Student: The target is an anti-sigma factor antagonist from Pseudomonadota: MALEIIHHPEKKELTVRISGRFDFSVHQDFRKTTEWDQNTVKTINVDLRHTEYMDSSALGMLLILRDKMNNDQSAIRLMNANPEVKKILEIANFQKLFTLVP

The starting binder is a nanobody, numbered sequentially: EVQLVESGGGLVQAGGSLRLFCAASGFEVQFYVMAWLRQAPGKRREWVATIFLLAETRYADSVKDRFTISRDNAKNTVSLQMNSLKPEDTAIYFCARSYPFYPATEVGDFDYWGQGTQVTVSS

Computed backbone of the complex, before any changes:
Amino acid sequence: MALEIIHHPEKKELTVRISGRFDFSVHQDFRKTTEWDQNTVKTINVDLRHTEYMDSSALGMLLILRDKMNNDQSAIRLMNANPEVKKILEIANFQKLFTLVP
Amino acid sequence: EVQLVESGGGLVQAGGSLRLFCAASGFEVQFYVMAWLRQAPGKRREWVATIFLLAETRYADSVKDRFTISRDNAKNTVSLQMNSLKPEDTAIYFCARSYPFYPATEVGDFDYWGQGTQVTVSS
């Protein structure tokens, strides 16, 4: 599955794993990350370990998710990006908007 | 407050060139999808060009290879370089912002607009 959602209720965390291409093709599944109950999810971890490609639509989806988290930079962690994906995030200045975790 | 202010319009002879500017305030253009649209007299507003977050660009077929959209993040501006202008390019040109997710090729995709700048191309 290109996108997997894992809920950790004891930590109030949601983990979103994206494998392969993070582009518009995952839009329908990605929208499910915005359907959380705010009493059960405080932090969203976007695990990019297996993400091979990322484009502007993916950046847009992350910005929508950030808006749902009230633009709190600490509420969304972008994790485990490979060097190419990390470069895309840095070109877009996403380090100003998200917590990037190696 | 979000504001978009277009400039650079004017009268130009067919075959000529013109460069439009859009000054944005209240947000950073680098985190939004930005576009130019135009409205000719008696016609519906139509999409012209879009620049996406990673600086990818798309153009309407009618302006492809003649117009170039660009962005200057440091100045918080978007530009439209228009070459080989035709009388059919005569219109009010609008700078518009789309929320980052939308494909930004239709009028309904845009949430903020400038007041427009007139471009008139004489034959």
């Amino acid at each position: 599955m290109a996108l997997e959602i894992i809920h950790h209720p004891e930590k109030k965390e949601l983990t979103v794993r994206i494998s392969g291409r993070f582009d518009f093709s995952v839009h329908q599944d990605f929208r499910k990350t915005t359907e959380w109950d705010q009493n059960t999810v405080k932090t969203i971890n976007v695990d990019l370990r297996h993400t091979e490609y990322m484009d502007s639509s993916a950046l847009g989806m992350l910005l929508i998710l950030r808006d749902k988290m009230n633009n709190d930079q600490s509420a969304i962690r972008l994790m485990n990006a490979n060097p190419e994906v990390k470069k895309i995030l840095e070109i877009a200045n996403f380090q100003k908007l998200f917590t990037l975790v190696p | 407050e979000v504001q978009l202010v277009e400039s650079g319009g004017g009268l130009v002879q067919a075959g000529g060139s013109l460069r439009l500017f859009c000054a944005a305030s209240g947000f950073e253009v680098q985190f939004y999808v930005m576009a130019w649209l135009r409205q000719a007299p008696g016609k519906r507003r139509e999409w012209v060009a879009t620049i996406f977050l990673l600086a990818e660009t798309r153009y309407a077929d009618s302006v492809k290879d003649r117009f170039t959209i660009s962005r200057d993040n440091a100045k918080n501006t978007v530009s439209l370089q228009m070459n080989s202008l035709k009388p059919e390019d005569t219109a009010i040109y609008f700078c518009a912002r789309s929320y980052p997710f939308y494909p930004a090729t239709e009028v309904g995709d845009f949430d903020y607009w400038g007041q427009g700048t007139q471009v008139t191309v004489s034959s």

Tutor: Every structure and change in binding here is a prediction, not a measurement.

Student: Does F52G/Y99D make the nanobody a better or a worse binder?

Tutor: A worse one, by prediction, so the start remains our reference, the best design so far. Binder F52 only grazes target S56, while binder Y99 rests on target I64 and hydrogen-bonds to D67. The variant cannot be placed confidently. Aspartate might repel D67, but either replacement could be responsible.

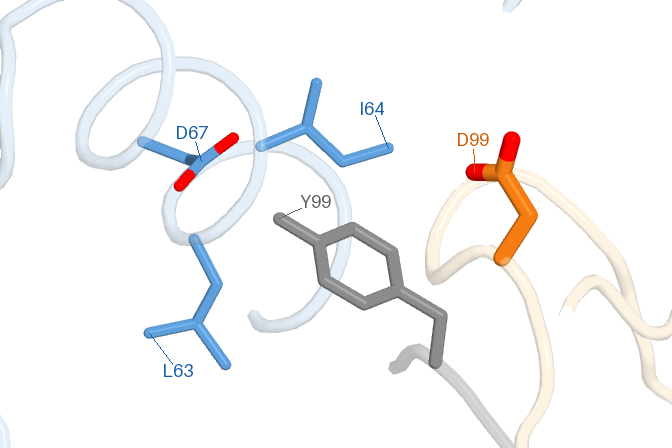
Y99D near target L63, I64 and D67, with the old side chain gray, the new one orange and target residues blue. Only one of the repeated predictions is pictured each time, with dashes for its possible hydrogen bonds; some don't hold up in repeat predictions, and the text doesn't count them.

Student: Does Q30L hurt binding?

Tutor: Yes, it hurts predicted binding. Q30, in the binder's CDR1 loop, hydrogen-bonds to target N93. No reliable pose emerges with leucine, whose side chain cannot make that bond, which may explain the loss.

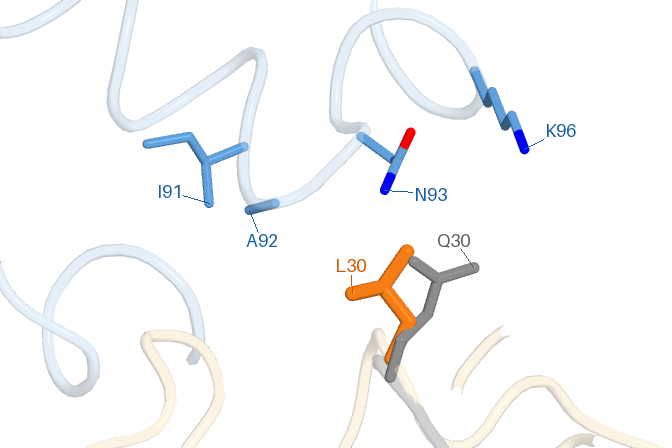
Q30L beside target I91, A92, N93 and K96.

Student: In what direction, if any, would E56K/Y99K move binding?

Tutor: Downward, in the model. Binder E56, in CDR2, hydrogen-bonds to target S56, and Y99, in CDR3, meets target I64 and D67. The lysines reverse one charge and remove a ring, leaving the binding geometry uncertain. This round alone cannot separate their effects.

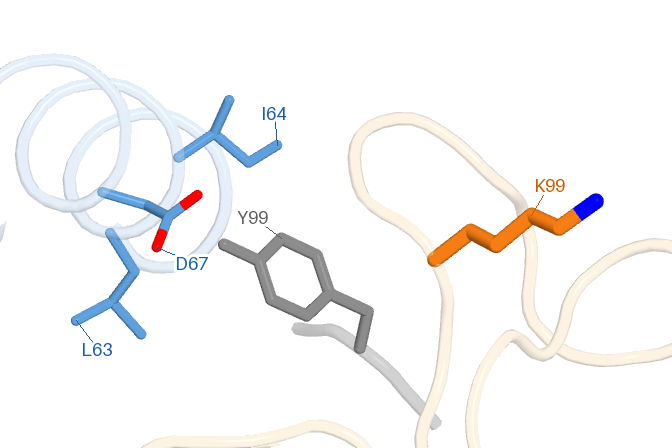
Y99K with target L63, I64 and D67.

Student: Is binding preserved, improved or reduced following Y99K alone?

Tutor: Preserved, as computed, and the reference stays. Lysine gives up tyrosine's contacts with target I64 and D67 and finds no steady partner, while binder P100 picks up I64. Y99 thus seems dispensable, which points to E56K, alone or in combination, for the previous loss.

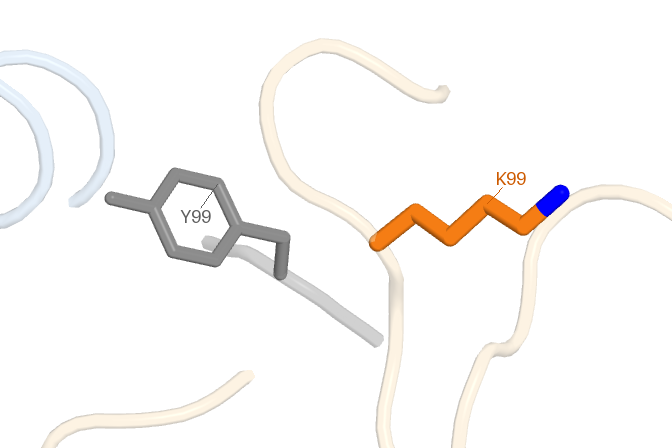
Y99K, with the old binder laid onto the new pose and no target residue close enough to draw.

Student: Is F101Y deleterious to binding?

Tutor: No, it is predicted to be advantageous, and it enters the reference. In CDR3, F101 lies against target F24, H27, M61 and I64; tyrosine keeps H27 and I64. Its hydroxyl may suit the partly polar surroundings of the histidine, but the contacts do not explain the gain.

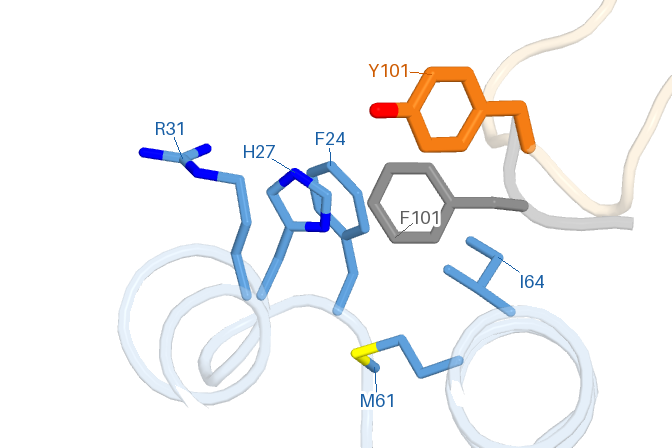
F101Y among target F24, H27, R31, M61 and I64.

Student: Can I order L54N without worrying about losing binding?

Tutor: No, predicted binding drops sharply. Binder L54, in CDR2, nestles against target D55, S56, L59 and I88, with a backbone hydrogen bond to S56. The variant has no dependable pose. Asparagine is similar in size but polar, so it probably suits the greasy L59 and I88 poorly.

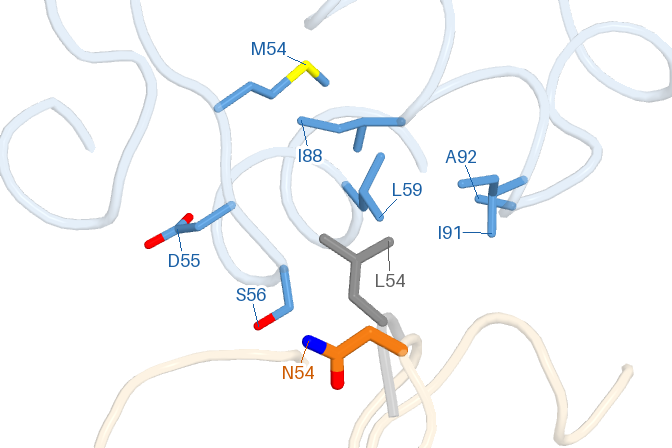
L54N with target D55, S56, L59 and I88.

Student: Does L53I give a better or a worse binder?

Tutor: A worse one, the prediction says. Both side chains touch target L59 from CDR2, and binder P100 gains contact with target I64, so the contacts offer no clear cause. Isoleucine branches closer to the backbone and may fit less comfortably.

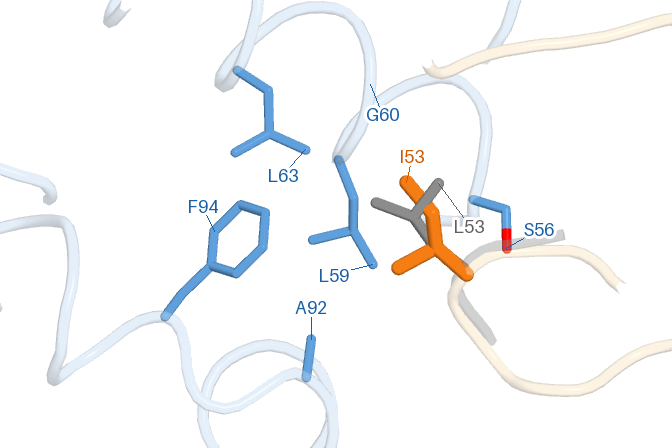
L53I near target S56, L59, G60 and L63.

Student: Does F31Y/Y32A hurt binding?

Tutor: No, it helps in the model, and both replacements join F101Y in the reference. Binder Y31 keeps phenylalanine's packing against target N93, F94 and L97 and adds a hydrogen bond to the N93 backbone. Binder position 32 has no lasting target contact before or after. Neither replacement can take the credit from this round alone.

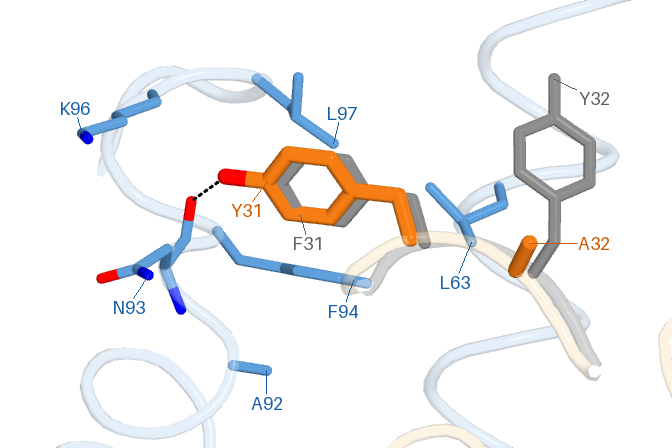
F31Y/Y32A with target N93, F94, K96 and L97.

Student: Which way, if any, would L54R move binding?

Tutor: Steeply downward, by prediction. Leucine's fit against target L59 and I88 gives way to an unresolved complex. Arginine is long and charged, and probably costly to bury against those hydrophobic side chains.

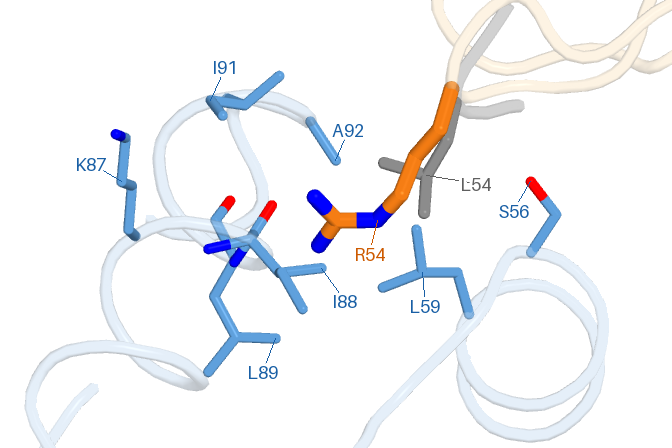
L54R laid onto the earlier design's pose, near target S56, L59, K87 and I88.

Student: Is binding preserved, improved or reduced after Y31T?

Tutor: Greatly reduced, as computed. Binder Y31 covers target N93, F94 and L97 and bonds to the N93 backbone. Threonine yields no trustworthy pose and is plausibly too short to span that patch.

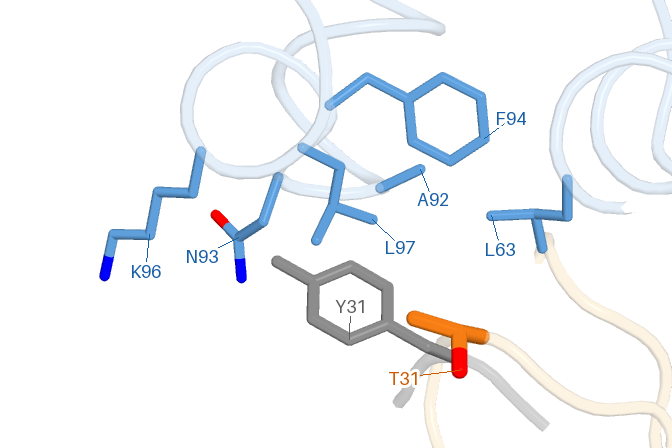
Y31T beside target N93, F94 and L97.

Student: Is L53Y deleterious?

Tutor: Yes, severely so for predicted binding. In the current reference, binder L53 touches target L59 and L63 and makes a backbone hydrogen bond to S56. The variant's placement is uncertain, but a bulky ring may crowd this target helix.

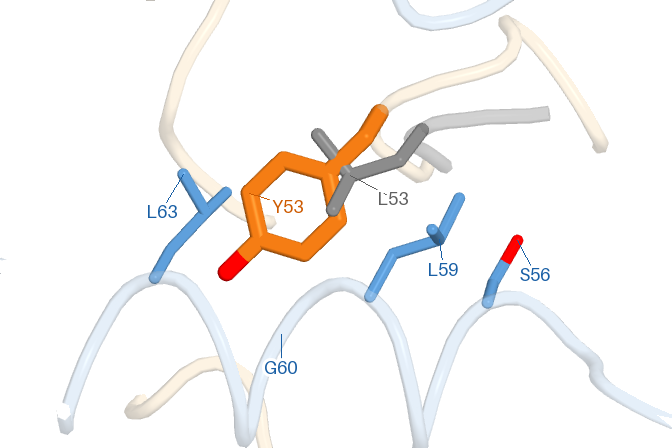
L53Y with target S56, L59, G60 and L63.

Student: Can I order Y31V/L54Y and expect to keep binding?

Tutor: No, binding is expected to fall a long way, and no convincing complex emerges. Valine removes the ring facing target F94 and L97, while tyrosine adds bulk where leucine meets target L59 and I88. Either change could do the damage.

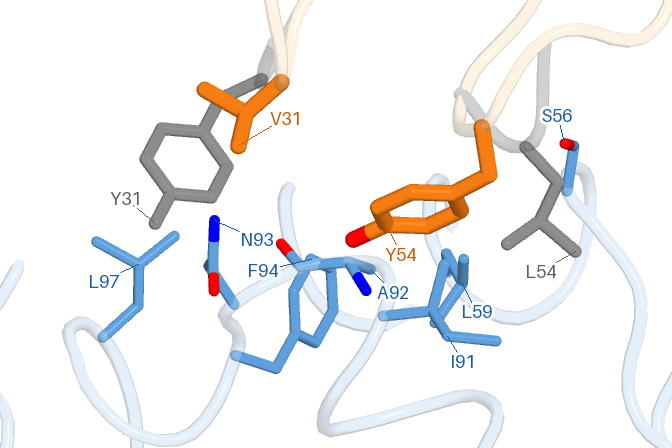
Y31V/L54Y laid onto the earlier design's pose, near target S56, L59, F94 and L97.

Student: Is the binder better or worse with L53T?

Tutor: Far worse, by prediction, with no settled pose. Threonine is smaller and more polar than the leucine lying on target L59 and L63. Taken with isoleucine and tyrosine, it suggests that this spot needs leucine's shape as well as its hydrophobicity.

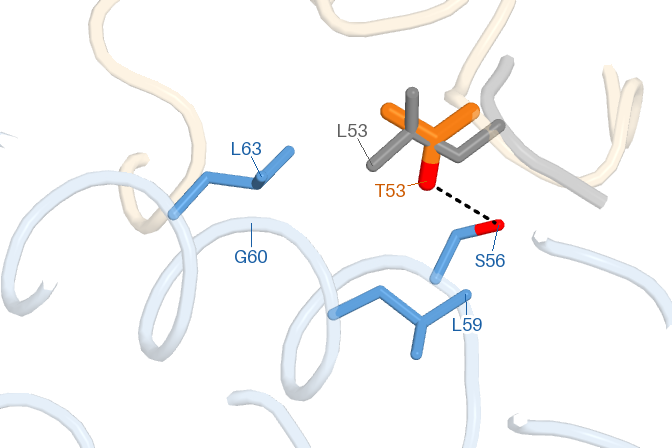
L53T near target S56, L59, G60 and L63.

Student: Does Y31F hurt binding?

Tutor: No, it improves predicted binding and is carried forward. Binder F31 keeps target N93, F94 and L97 and adds K96, although the hydrogen bond to the N93 backbone goes, as does binder L53's backbone bond to target S56. Ring packing seems to matter more than the hydroxyl. The new reference differs from the F101Y design only by Y32A, so that replacement appears to drive the earlier paired gain, perhaps by letting the loops settle differently.

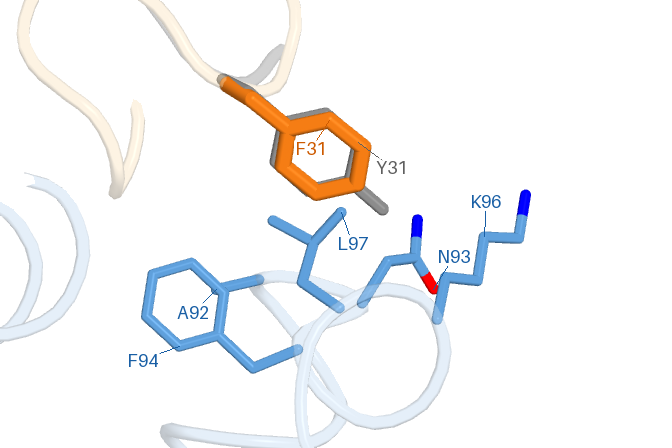
Y31F with target A92, N93, F94, K96 and L97.

Student: In what direction would Q30Y/Y99H move binding?

Tutor: Far downward, in the model. Binder Q30 hydrogen-bonds to target N93, and Y99 now only leans on target I64. The variant's contacts cannot be read reliably. Since Q30L hurts and Y99K is tolerated, Q30Y is the likelier cause, though it is not isolated.

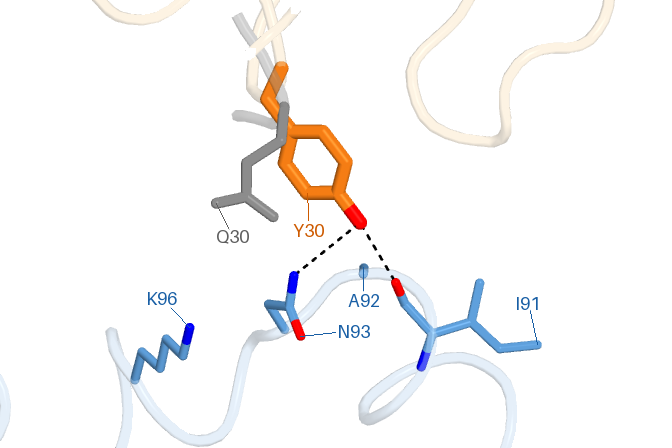
Q30Y beside target I91, A92, N93 and K96.

Student: Is binding preserved, improved or reduced following E56D/Y99W?

Tutor: Reduced, as computed. Binder D56 still hydrogen-bonds to target S56, and W99 still rests on target I64, so the contacts leave the loss unexplained. The shorter acid or the larger ring might strain the fit.

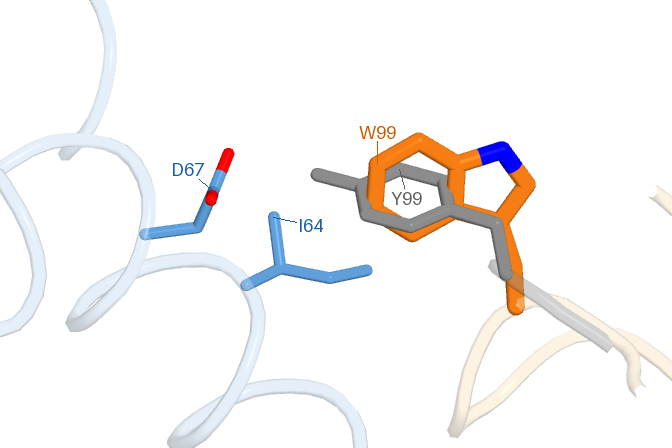
Y99W with target I64 and D67.

Student: Which design is best overall?

Tutor: The one carrying Y32A/F101Y, predicted to bind far better than the start, with a confidently modelled interface: EVQLVESGGGLVQAGGSLRLFCAASGFEVQFAVMAWLRQAPGKRREWVATIFLLAETRYADSVKDRFTISRDNAKNTVSLQMNSLKPEDTAIYFCARSYPYYPATEVGDFDYWGQGTQVTVSS

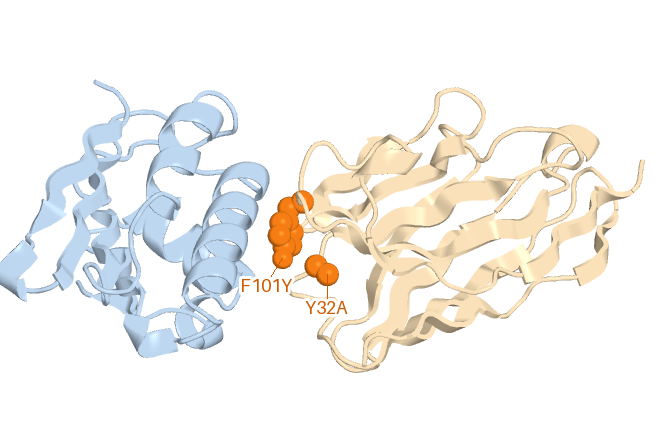
The whole final complex, with the target pale blue, the binder pale orange and the Y32A/F101Y side chains as orange spheres.

Student: What does this target want from a binder?

Tutor: The predictions favor hydrophobic packing on its helices, flanked by hydrogen bonds. In CDR2, that means L53 against target L59 and L63, L54 against target L59 and I88, and E56 bonding to target S56. In CDR1, they favor Q30 bonding to target N93, phenylalanine at 31 against target F94, K96 and L97, and alanine over tyrosine at 32.

In CDR3, tyrosine is preferred at 101, where it ends up against target G60, L63 and I64. Binder Y102, never varied, meets target F24 and S57, while Y99 on target I64 seems less essential.

The predictions argue against polar or charged replacements at binder position 54, reshaping the leucine at 53, a small side chain at 31, and trading away Q30 or, less certainly, E56.